The target was a structural head protein.

Target sequence: MSTVAQLSIYVKQFVRLNLKDEDVILTDGEKWNIFVLNKNKLLIRDSDRIVVTTIDYDSFGKIIKIDHSDFVNSSMATDKAYEVLKTYIAHRYGV

Starting antibody Fv, with heavy (HC) and light (LC) chains each numbered sequentially: VH: EVKLVESGPELKKPGETVKISCKASGFTFTDYLINWVKQAPGKGLKWMGWIDADKGKTTYADDFKGRFAFSLETSASTAYLQINNLKNEDTATYFCARQDKRDDSMDYWGQGTTLTVSS VL: DIVMTQAPATLSVTPGDRVSLSCRASQSILVVLYWYQQKSHESPRLLLKYAENLASGIPSRFSGSGSGSDFTLTINSVEPEDVGMYYCQNYHNRRITFGGGTKLEIK

Modelled complex:
């Protein structure tokens, strides 16, 4: 399963569970952030609040478009967005 | 009610110093950045920089590295802009604006302080 | 640094018109763009954040679109009180840049 397909699963969970903006601390200690716009766009932001990835999605969480900052490799940025979302959801559900 | 109230108009001569205040109320002052924005008569908005109301860390736009200093009086929820060695080109309205650290918007602005520098 | 270019410099309209104001960034800023209105002798007022998200208390006749480097503020039906200056603004690398502004006026 591709990283994009994995990311799609977590975006659908994010929508279904009505999850909110939050800072995310990865297992290596890196601080990231998920910011929600208009219930249809996620911004994945680094520790300096620089937007690295935007994810447009529909009301069911189906990804419409993914855009990355020009300053990052798109494959690495997709992998990072997946790690951030996965960690966020695990934190909320991993109780 | 969120408010930013700036000090009153200033009339100065070249070479003098001015200190403009921006008093905040209705929110937790230390949760925000305070921006300073210059608007010369008939001109657009020019960002001068910000100060982090929590820790006092400053960032200055390149054109404002020098004669300009931001400071805080945290116990009074007040930010200050000091301009040293005033010049005629400093004639402008100076706004303070809070920046929301979550979405980085400047959602509330002071009323502006008009500074006139003339000989 | 990122340069923000607004066009046109002045827009003369009739009340009820649908109008669009352009803002262009010199490089991609994704959606990190804010719009402000400044009426004569007033402070700027935040209209839109992240290109399209209406700020609190802003009428729904204001809308925004765009991503990357090309952005648009649309006023669906201009009202007389909408006269003023409109500025776009980005936040990149801890620095803020305003566009030069578009003046909206009534014919």
């Amino acid at each position: 399963m591709s990283t994009v397909a994995q990311l799609s699963i977590y975006v659908k969970q994010f929508v279904r569970l009505n999850l909110k903006d939050e800072d995310v601390i990865l297992t290596d200690g890196e601080k990231w952030n998920i910011f929600v716009l208009n219930k249809n766009k996620l911004l994945i932001r680094d520790s300096d609040r620089i937007v690295v990835t935007t994810i447009d999605y529909d009301s069911f969480g189906k990804i419409i478009k993914i855009d990355h900052s020009d300053f990052v490799n798109s494959s690495m940025a997709t992998d990072k967005a997946y790690e951030v979302l996965k960690t966020y959801i695990a934190h909320r559900y991993g109780v | 009610e969120v408010k930013l109230v700036e000090s009153g108009p200033e009339l100065k001569k070249p070479g003098e110093t001015v200190k403009i205040s921006c008093k905040a109320s209705g929110f937790t002052f230390t949760d925000y950045l305070i921006n300073w924005v210059k608007q010369a008569p008939g001109k657009g908005l020019k960002w001068m920089g910000w100060i982090d109301a929590d820790k006092g860390k400053t960032t200055y736009a390149d054109d404002f590295k020098g004669r300009f200093a931001f400071s805080l009086e945290t116990s009074a929820s007040t930010a200050y802009l000091q301009i040293n060695n005033l010049k005629n080109e400093d004639t402008a309205t100076y706004f303070c604006a809070r920046q929301d650290k979550r979405d980085d918007s400047m959602d509330y602005w002071g009323q502006g302080t008009t500074l006139t520098v003339s000989s | 640094d990122i340069v923000m270019t607004q066009a046109p410099a002045t827009l003369s309209v009739t009340p009820g018109d649908r109008v669009s104001l352009s803002c262009r960034a010199s490089q991609s800023i994704l959606v990190v763009l804010y719009w402000y209105q400044q009426k004569s002798h007033e402070s700027p007022r935040l209209l839109l954040k992240y290109a399209e998200n209406l700020a609190s208390g802003i009428p729904s006749r204001f809308s925004g679109s765009g991503s990357g480097s090309d952005f648009t503020l649309t006023i669906n039906s201009v009202e007389p009180e909408d006269v003023g200056m409109y500025y776009c603004q980005n936040y990149h690398n801890r620095r803020i840049t305003f566009g030069g502004g578009t003046k909206l006026e009534i014919k």

All structures and binding outcomes here were computed, not measured.

## Variant 1: HC 104 and LC 93

HC Asp104Gln removed a CDR-H3 aspartate that formed salt bridges with target Arg45 and Arg49. LC Asn93Arg changed a CDR-L3 residue with no stable contact. The pair was predicted to bind better than the start and became the working design. Gln104 only grazed target Asp48 and Arg49, and Arg93 brushed Ile50, so the contacts did not explain the gain.

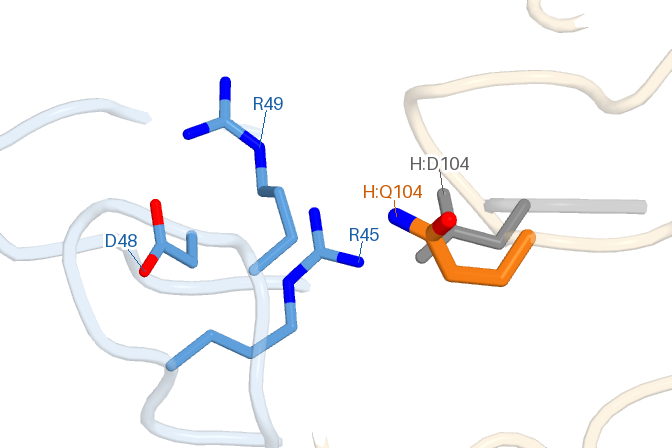
HC Asp104Gln near target Arg45, Asp48 and Arg49, with the old side chain gray, the new one orange and target residues blue. These views use one predicted model apiece and draw its polar contacts as dashes; some don't hold up in repeat predictions, and the text doesn't count them.

## Variant 2: LC 28

LC Ser28Asp altered a CDR-L1 serine that lightly touched target Asp70. Modelled binding fell far below the working design's. No reliable pose emerged, but repulsion between neighboring carboxylates was a plausible cause.

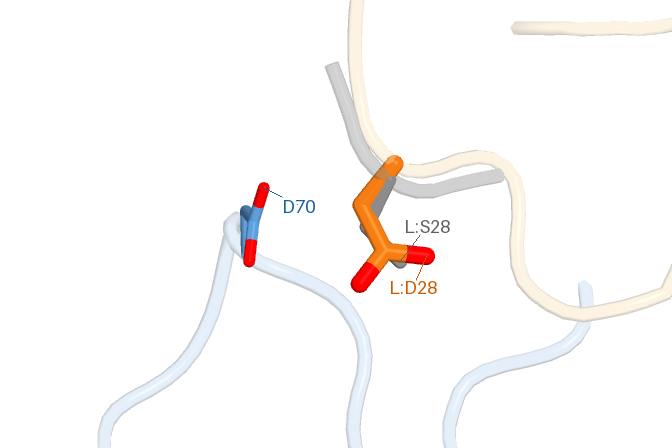
LC Ser28Asp beside target Asp70.

## Variant 3: LC 30 and 53

LC Leu30Ser shortened a CDR-L1 leucine nestled against target Val51, Thr54, Asp67, His68 and Ser69. LC Asn53Phe enlarged a CDR-L2 residue resting on target Leu37. In the prediction, this variant bound much less tightly. It could not be placed confidently. Losing the leucine's packing may have hurt, though either substitution could have been responsible.

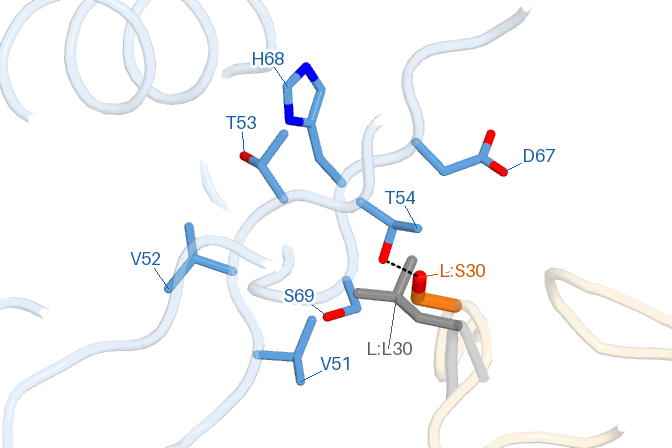
LC Leu30Ser among target Val51, Thr54, Asp67, His68 and Ser69.

## Variant 4: HC 101 and LC 92

HC Lys101Glu reversed a CDR-H3 charge at the edge of target Arg49, while LC His92Ile replaced a CDR-L3 histidine lying against target Phe71. Predicted affinity rose far above the working design's, and both substitutions were kept.

Glu101 still only skimmed Arg49, Ile92 held on to Phe71, and LC Tyr91 gained contact with target Ile50. A greasier partner for the phenyl ring and one less positive charge near the arginine could both have helped.

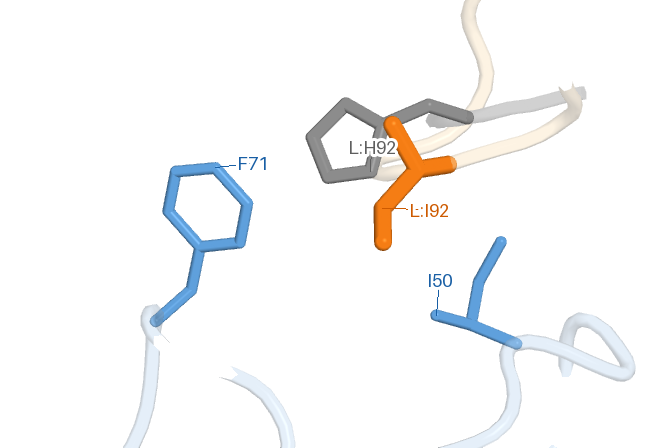
LC His92Ile with target Ile50 and Phe71.

## Variant 5: HC 103 and LC 50

HC Asp103Gly removed a side chain that grazed target Arg45. LC Tyr50Trp enlarged a CDR-L2 tyrosine that covered target Phe35, Leu37 and Leu43 and hydrogen-bonded to Arg45. The pair was expected to bind worse than the working design. Tryptophan covered the same patch but lacked the hydrogen bond, a possible cost alongside glycine's added flexibility.

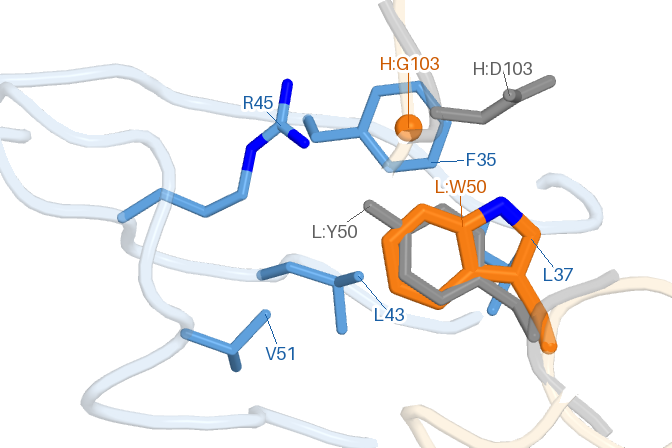
LC Tyr50Trp and HC Asp103Gly near target Phe35, Leu37, Leu43 and Arg45.

## Variant 6: LC 91 and 92

LC Tyr91His replaced a CDR-L3 tyrosine that hydrogen-bonded to the target's Asp48 backbone and leaned on Ile50. LC Ile92Phe changed the neighbor touching target Phe71. Computed binding dropped sharply. His91 made no lasting contact, while Phe92 still met Phe71. Lost tyrosine contacts or an awkwardly large ring might have been to blame.

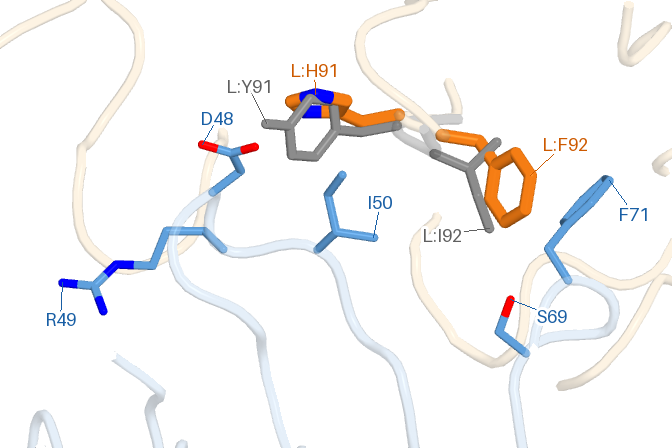
LC Tyr91His and Ile92Phe near target Asp48, Ile50 and Phe71.

## Variant 7: LC 30

LC Leu30Thr put a small polar residue in place of the leucine seated among target Val51, Thr54 and Asp67 through Ser69. The modelled antibody bound far less tightly. Threonine left Asp67 and only brushed the rest, suggesting that this site needed leucine's nonpolar reach.

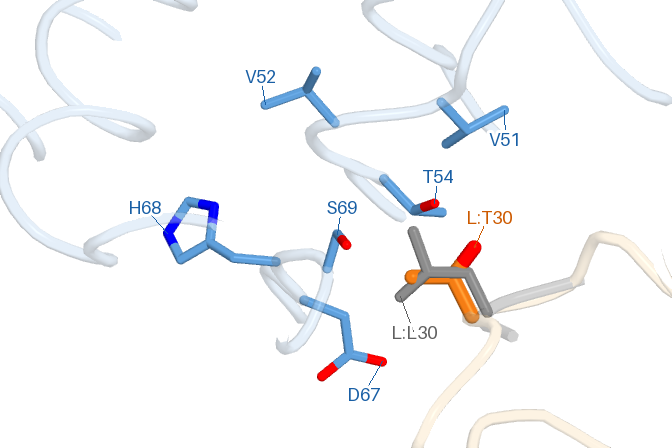
LC Leu30Thr among target Val51, Thr54, Asp67, His68 and Ser69.

## Variant 8: LC 91

LC Tyr91His came alone this time, again replacing the tyrosine that engaged target Asp48 and Ile50. Predicted affinity climbed above the working design's, and the substitution was carried forward.

His91 merely grazed Ile50, and LC Leu30 lost target Val51, so the contacts offered no explanation. The result did point to Ile92Phe as the liability in variant 6, at least alongside His91.

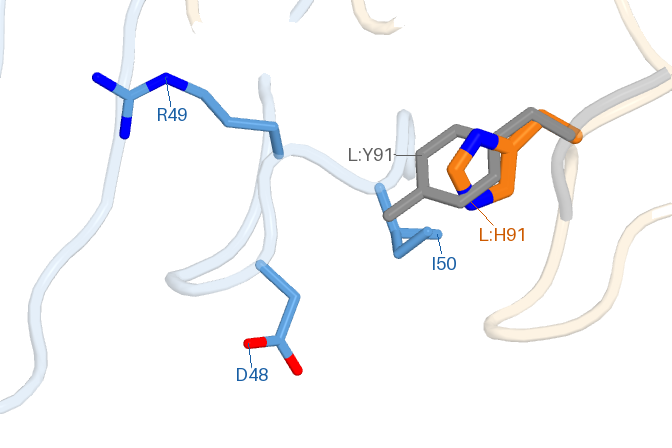
LC Tyr91His near target Asp48, Arg49 and Ile50.

## Variant 9: LC 50 and 92

LC Tyr50Asp replaced the ring spanning target Phe35, Leu37, Leu43 and Arg45, and LC Ile92Phe again changed Phe71's partner. Together they were predicted to bind far worse. The model found no convincing pose. A carboxylate probably suited the hydrophobic patch poorly, and Phe92 was already suspect.

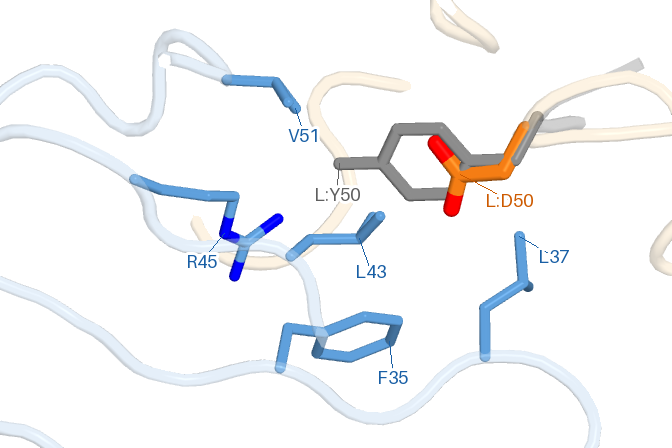
LC Tyr50Asp by target Phe35, Leu37, Leu43 and Arg45.

## Variant 10: HC 103 and LC 28

HC Asp103Glu and LC Ser28Leu enlarged residues that lightly touched target Arg45 and Asp70, respectively. Modelled binding moved steeply downward. Glu103 reached target Phe35, and Leu28 pressed against Asp70 with a backbone hydrogen bond. However, LC Ile2, a framework residue, lost target Phe71, and LC Arg94 lost its packing against Asp48 and Ile50. The added bulk may have shifted the fit.

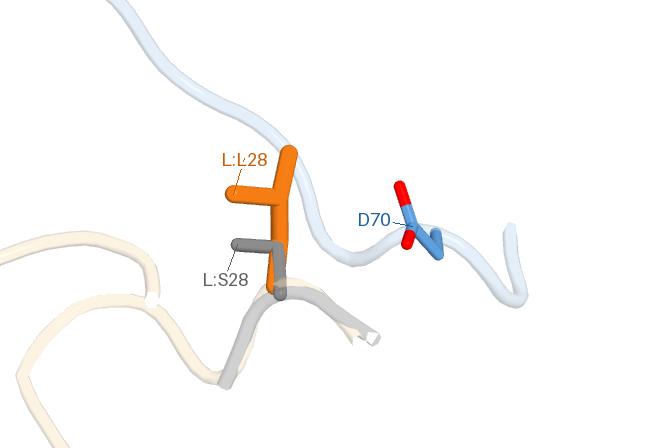
LC Ser28Leu beside target Asp70.

## Variant 11: LC 92

LC Ile92Leu swapped the isoleucine against target Phe71 for its isomer. By the prediction, the antibody bound much less tightly. Leu92 still touched Phe71, but LC Ile2 no longer did. Shape apparently mattered beyond hydrophobicity, with isoleucine's beta branch perhaps letting both residues meet the ring.

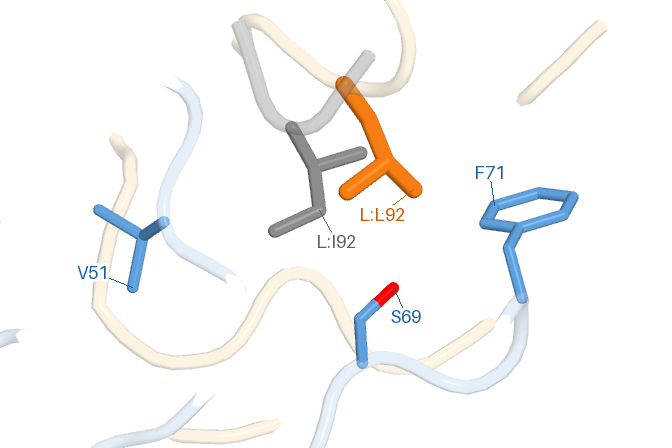
LC Ile92Leu near target Val51, Ser69 and Phe71.

## Variant 12: HC 101 and 104

HC Glu101Lys and Gln104Asp restored the starting residues where glutamate skimmed target Arg49 and glutamine lay against it. Expected affinity sank far below the working design's. Both restored residues only brushed Arg49, the original salt bridges did not return, and LC Ile2 and Gln27 lost target Phe71. At least one of the earlier HC substitutions therefore seemed important, perhaps by setting the binding angle.

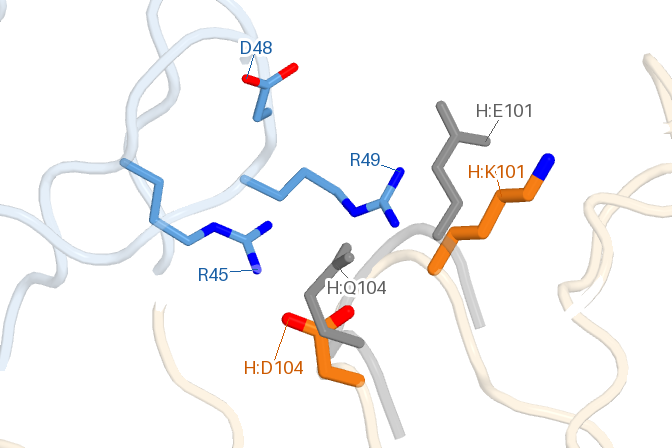
HC Gln104Asp and Glu101Lys near target Arg45, Asp48 and Arg49.

## Variant 13: LC 28 and 52

LC Ser28Asn changed the serine bordering target Asp70, and LC Glu52Thr shortened a CDR-L2 residue hydrogen-bonded to target Asn38. The pair was predicted to bind worse. Asn28 gained a hydrogen bond to target Asp67 and a backbone one to Asp70, while Thr52 still bonded to Asn38. These contacts left the decline unexplained.

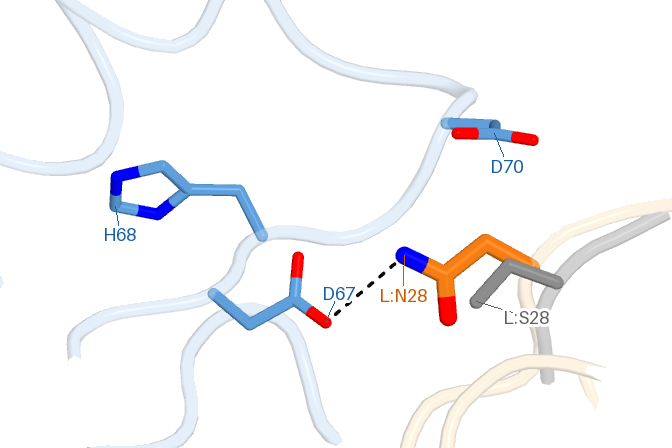
LC Ser28Asn near target Asp67, His68 and Asp70.

## Variant 14: HC 103 and LC 30

HC Asp103Tyr replaced the aspartate grazing target Arg45. LC Leu30Arg replaced the leucine against target Thr54 and Asp67 through Ser69. Computed binding fell a long way. Tyr103 met target Phe35, and Arg30 formed a salt bridge with Asp70 and hydrogen bonds to Ser69 and the Val51 backbone. Yet LC Ile2 and Gln27 lost target Phe71, so the new bonds possibly came at the expense of nonpolar packing.

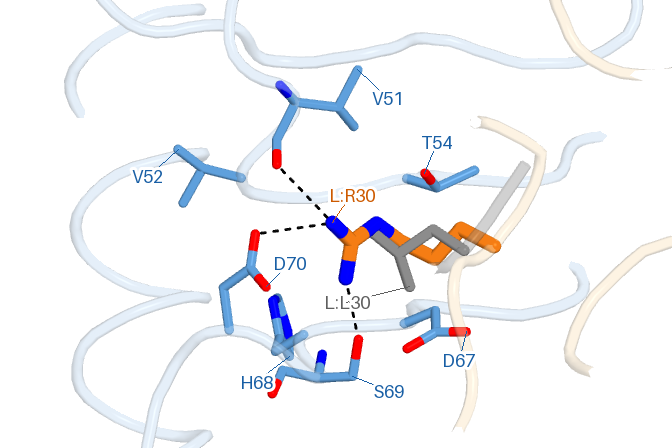
LC Leu30Arg among target Val51, Thr54, Asp67, Ser69 and Asp70.

## Variant 15: LC 30 and 52

LC Leu30Ser trimmed the same leucine, while LC Glu52His replaced a hydrogen-bond partner of target Asn38. The modelled antibody held the target far more weakly. Ser30 only hydrogen-bonded to target Thr54, and His52 grazed Lys41. LC Ile2 and Ile92 both lost target Phe71, and HC Arg102 lost its salt bridge to Asp21. As with threonine, an underfilled site was a likely contributor.

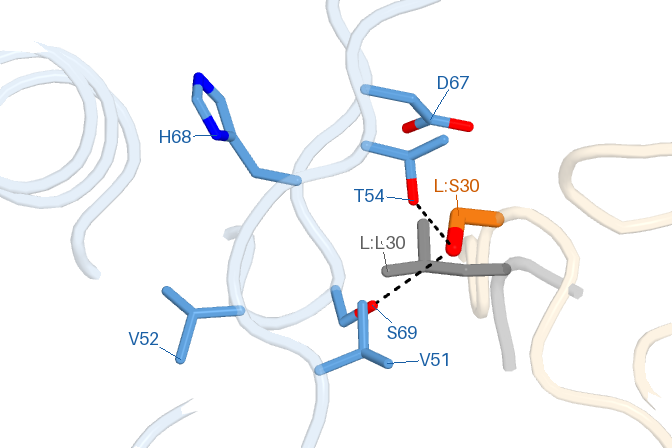
LC Leu30Ser among target Thr54, Asp67, His68 and Ser69.

## Variant 16: LC 50

LC Tyr50Met exchanged the tyrosine on target Phe35, Leu37, Leu43 and Arg45 for a flexible nonpolar chain. Predicted affinity dropped below the working design's. Methionine kept both leucines but lost Phe35 and the Arg45 hydrogen bond, and LC Ile92 slipped off target Phe71. Together with the tryptophan variant, this suggested that both ring and hydroxyl were useful.

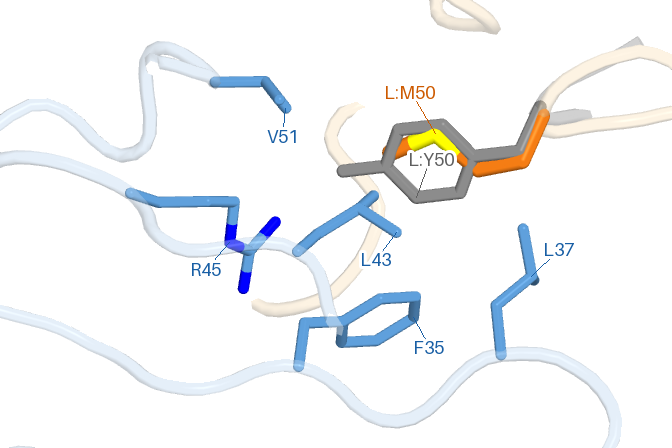
LC Tyr50Met by target Phe35, Leu37, Leu43 and Arg45.

## Variant 17: LC 28 and 53

LC Ser28Phe and Asn53Tyr placed rings where serine had brushed target Asp70 and asparagine had hydrogen-bonded to Asn38. The variant was expected to bind far worse. Phe28 lay against target Asp67 and Asp70, and Tyr53 against Leu37. LC 52 and 53 both lost their bonds to Asn38, and LC Ile2 and Gln27 left Phe71. Either ring may have been too bulky.

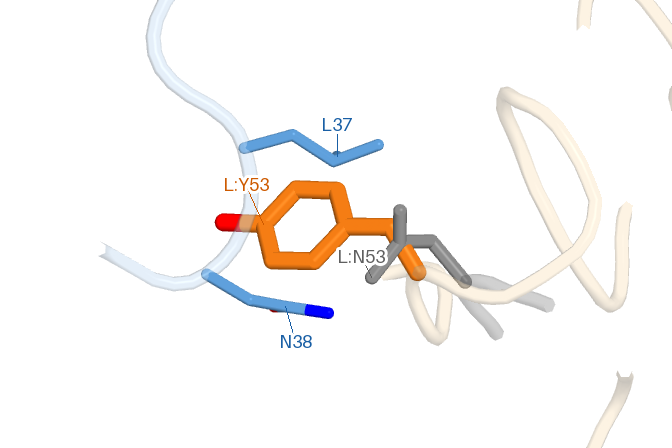
LC Asn53Tyr beside target Leu37 and Asn38.

## Variant 18: HC 102 and LC 92

HC Arg102Pro replaced a CDR-H3 arginine with a salt bridge to target Asp21 and a backbone hydrogen bond to Arg45. LC Ile92Tyr enlarged the residue against target Phe71. Modelled binding declined sharply. Proline kept the backbone bond but lost the salt bridge. Tyr92 touched Phe71 while LC Ile2 and Gln27 lost it, so both substitutions plausibly contributed.

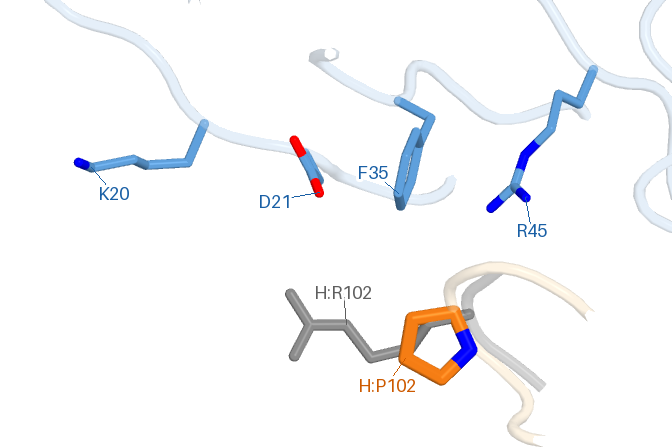
HC Arg102Pro near target Asp21, Phe35 and Arg45.

## What the predictions favored

The best design was variant 8, carrying HC Lys101Glu and Asp104Gln with LC Tyr91His, His92Ile and Asn93Arg. It was predicted to bind far better than the start, with a confidently modelled interface.

Final sequence: VH: EVKLVESGPELKKPGETVKISCKASGFTFTDYLINWVKQAPGKGLKWMGWIDADKGKTTYADDFKGRFAFSLETSASTAYLQINNLKNEDTATYFCARQDERDQSMDYWGQGTTLTVSS VL: DIVMTQAPATLSVTPGDRVSLSCRASQSILVVLYWYQQKSHESPRLLLKYAENLASGIPSRFSGSGSGSDFTLTINSVEPEDVGMYYCQNHIRRRITFGGGTKLEIK

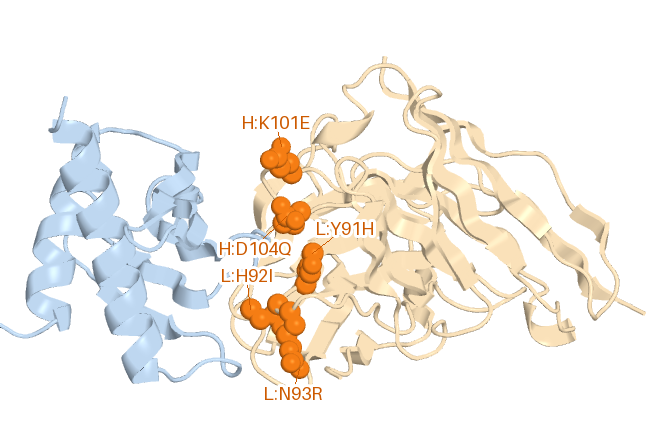
The final complex, with the target pale blue, the binder pale orange and side chains that differ from the start as orange spheres.

The predictions favored precisely shaped side chains at three LC positions. Leu30 supplied nonpolar bulk against target Thr54 and Asp67 through Ser69. Tyr50 offered a ring to target Phe35, Leu37 and Leu43 and a hydrogen bond to Arg45. Beta-branched Ile92 shared target Phe71 with LC Ile2, Gln27 and Arg93.

Around these, the preferred design paired HC Arg102 with target Asp21, LC Arg94 with Asp46 and Asp48, and polar LC Glu52 and Asn53 with Asn38. Near target Arg49, HC Glu101 with Gln104 was favored over the starting pair, and histidine was preferred to tyrosine at LC 91.

The predictions argued against an acid at LC 28, small polar residues at LC 30, giving up the tyrosine at LC 50, and leucine or aromatics at LC 92. Bulky residues at LC 28 also fared poorly, though only tested in pairs. Extra hydrogen bonds or salt bridges were no guarantee of improvement, especially when contacts around target Phe71 were lost.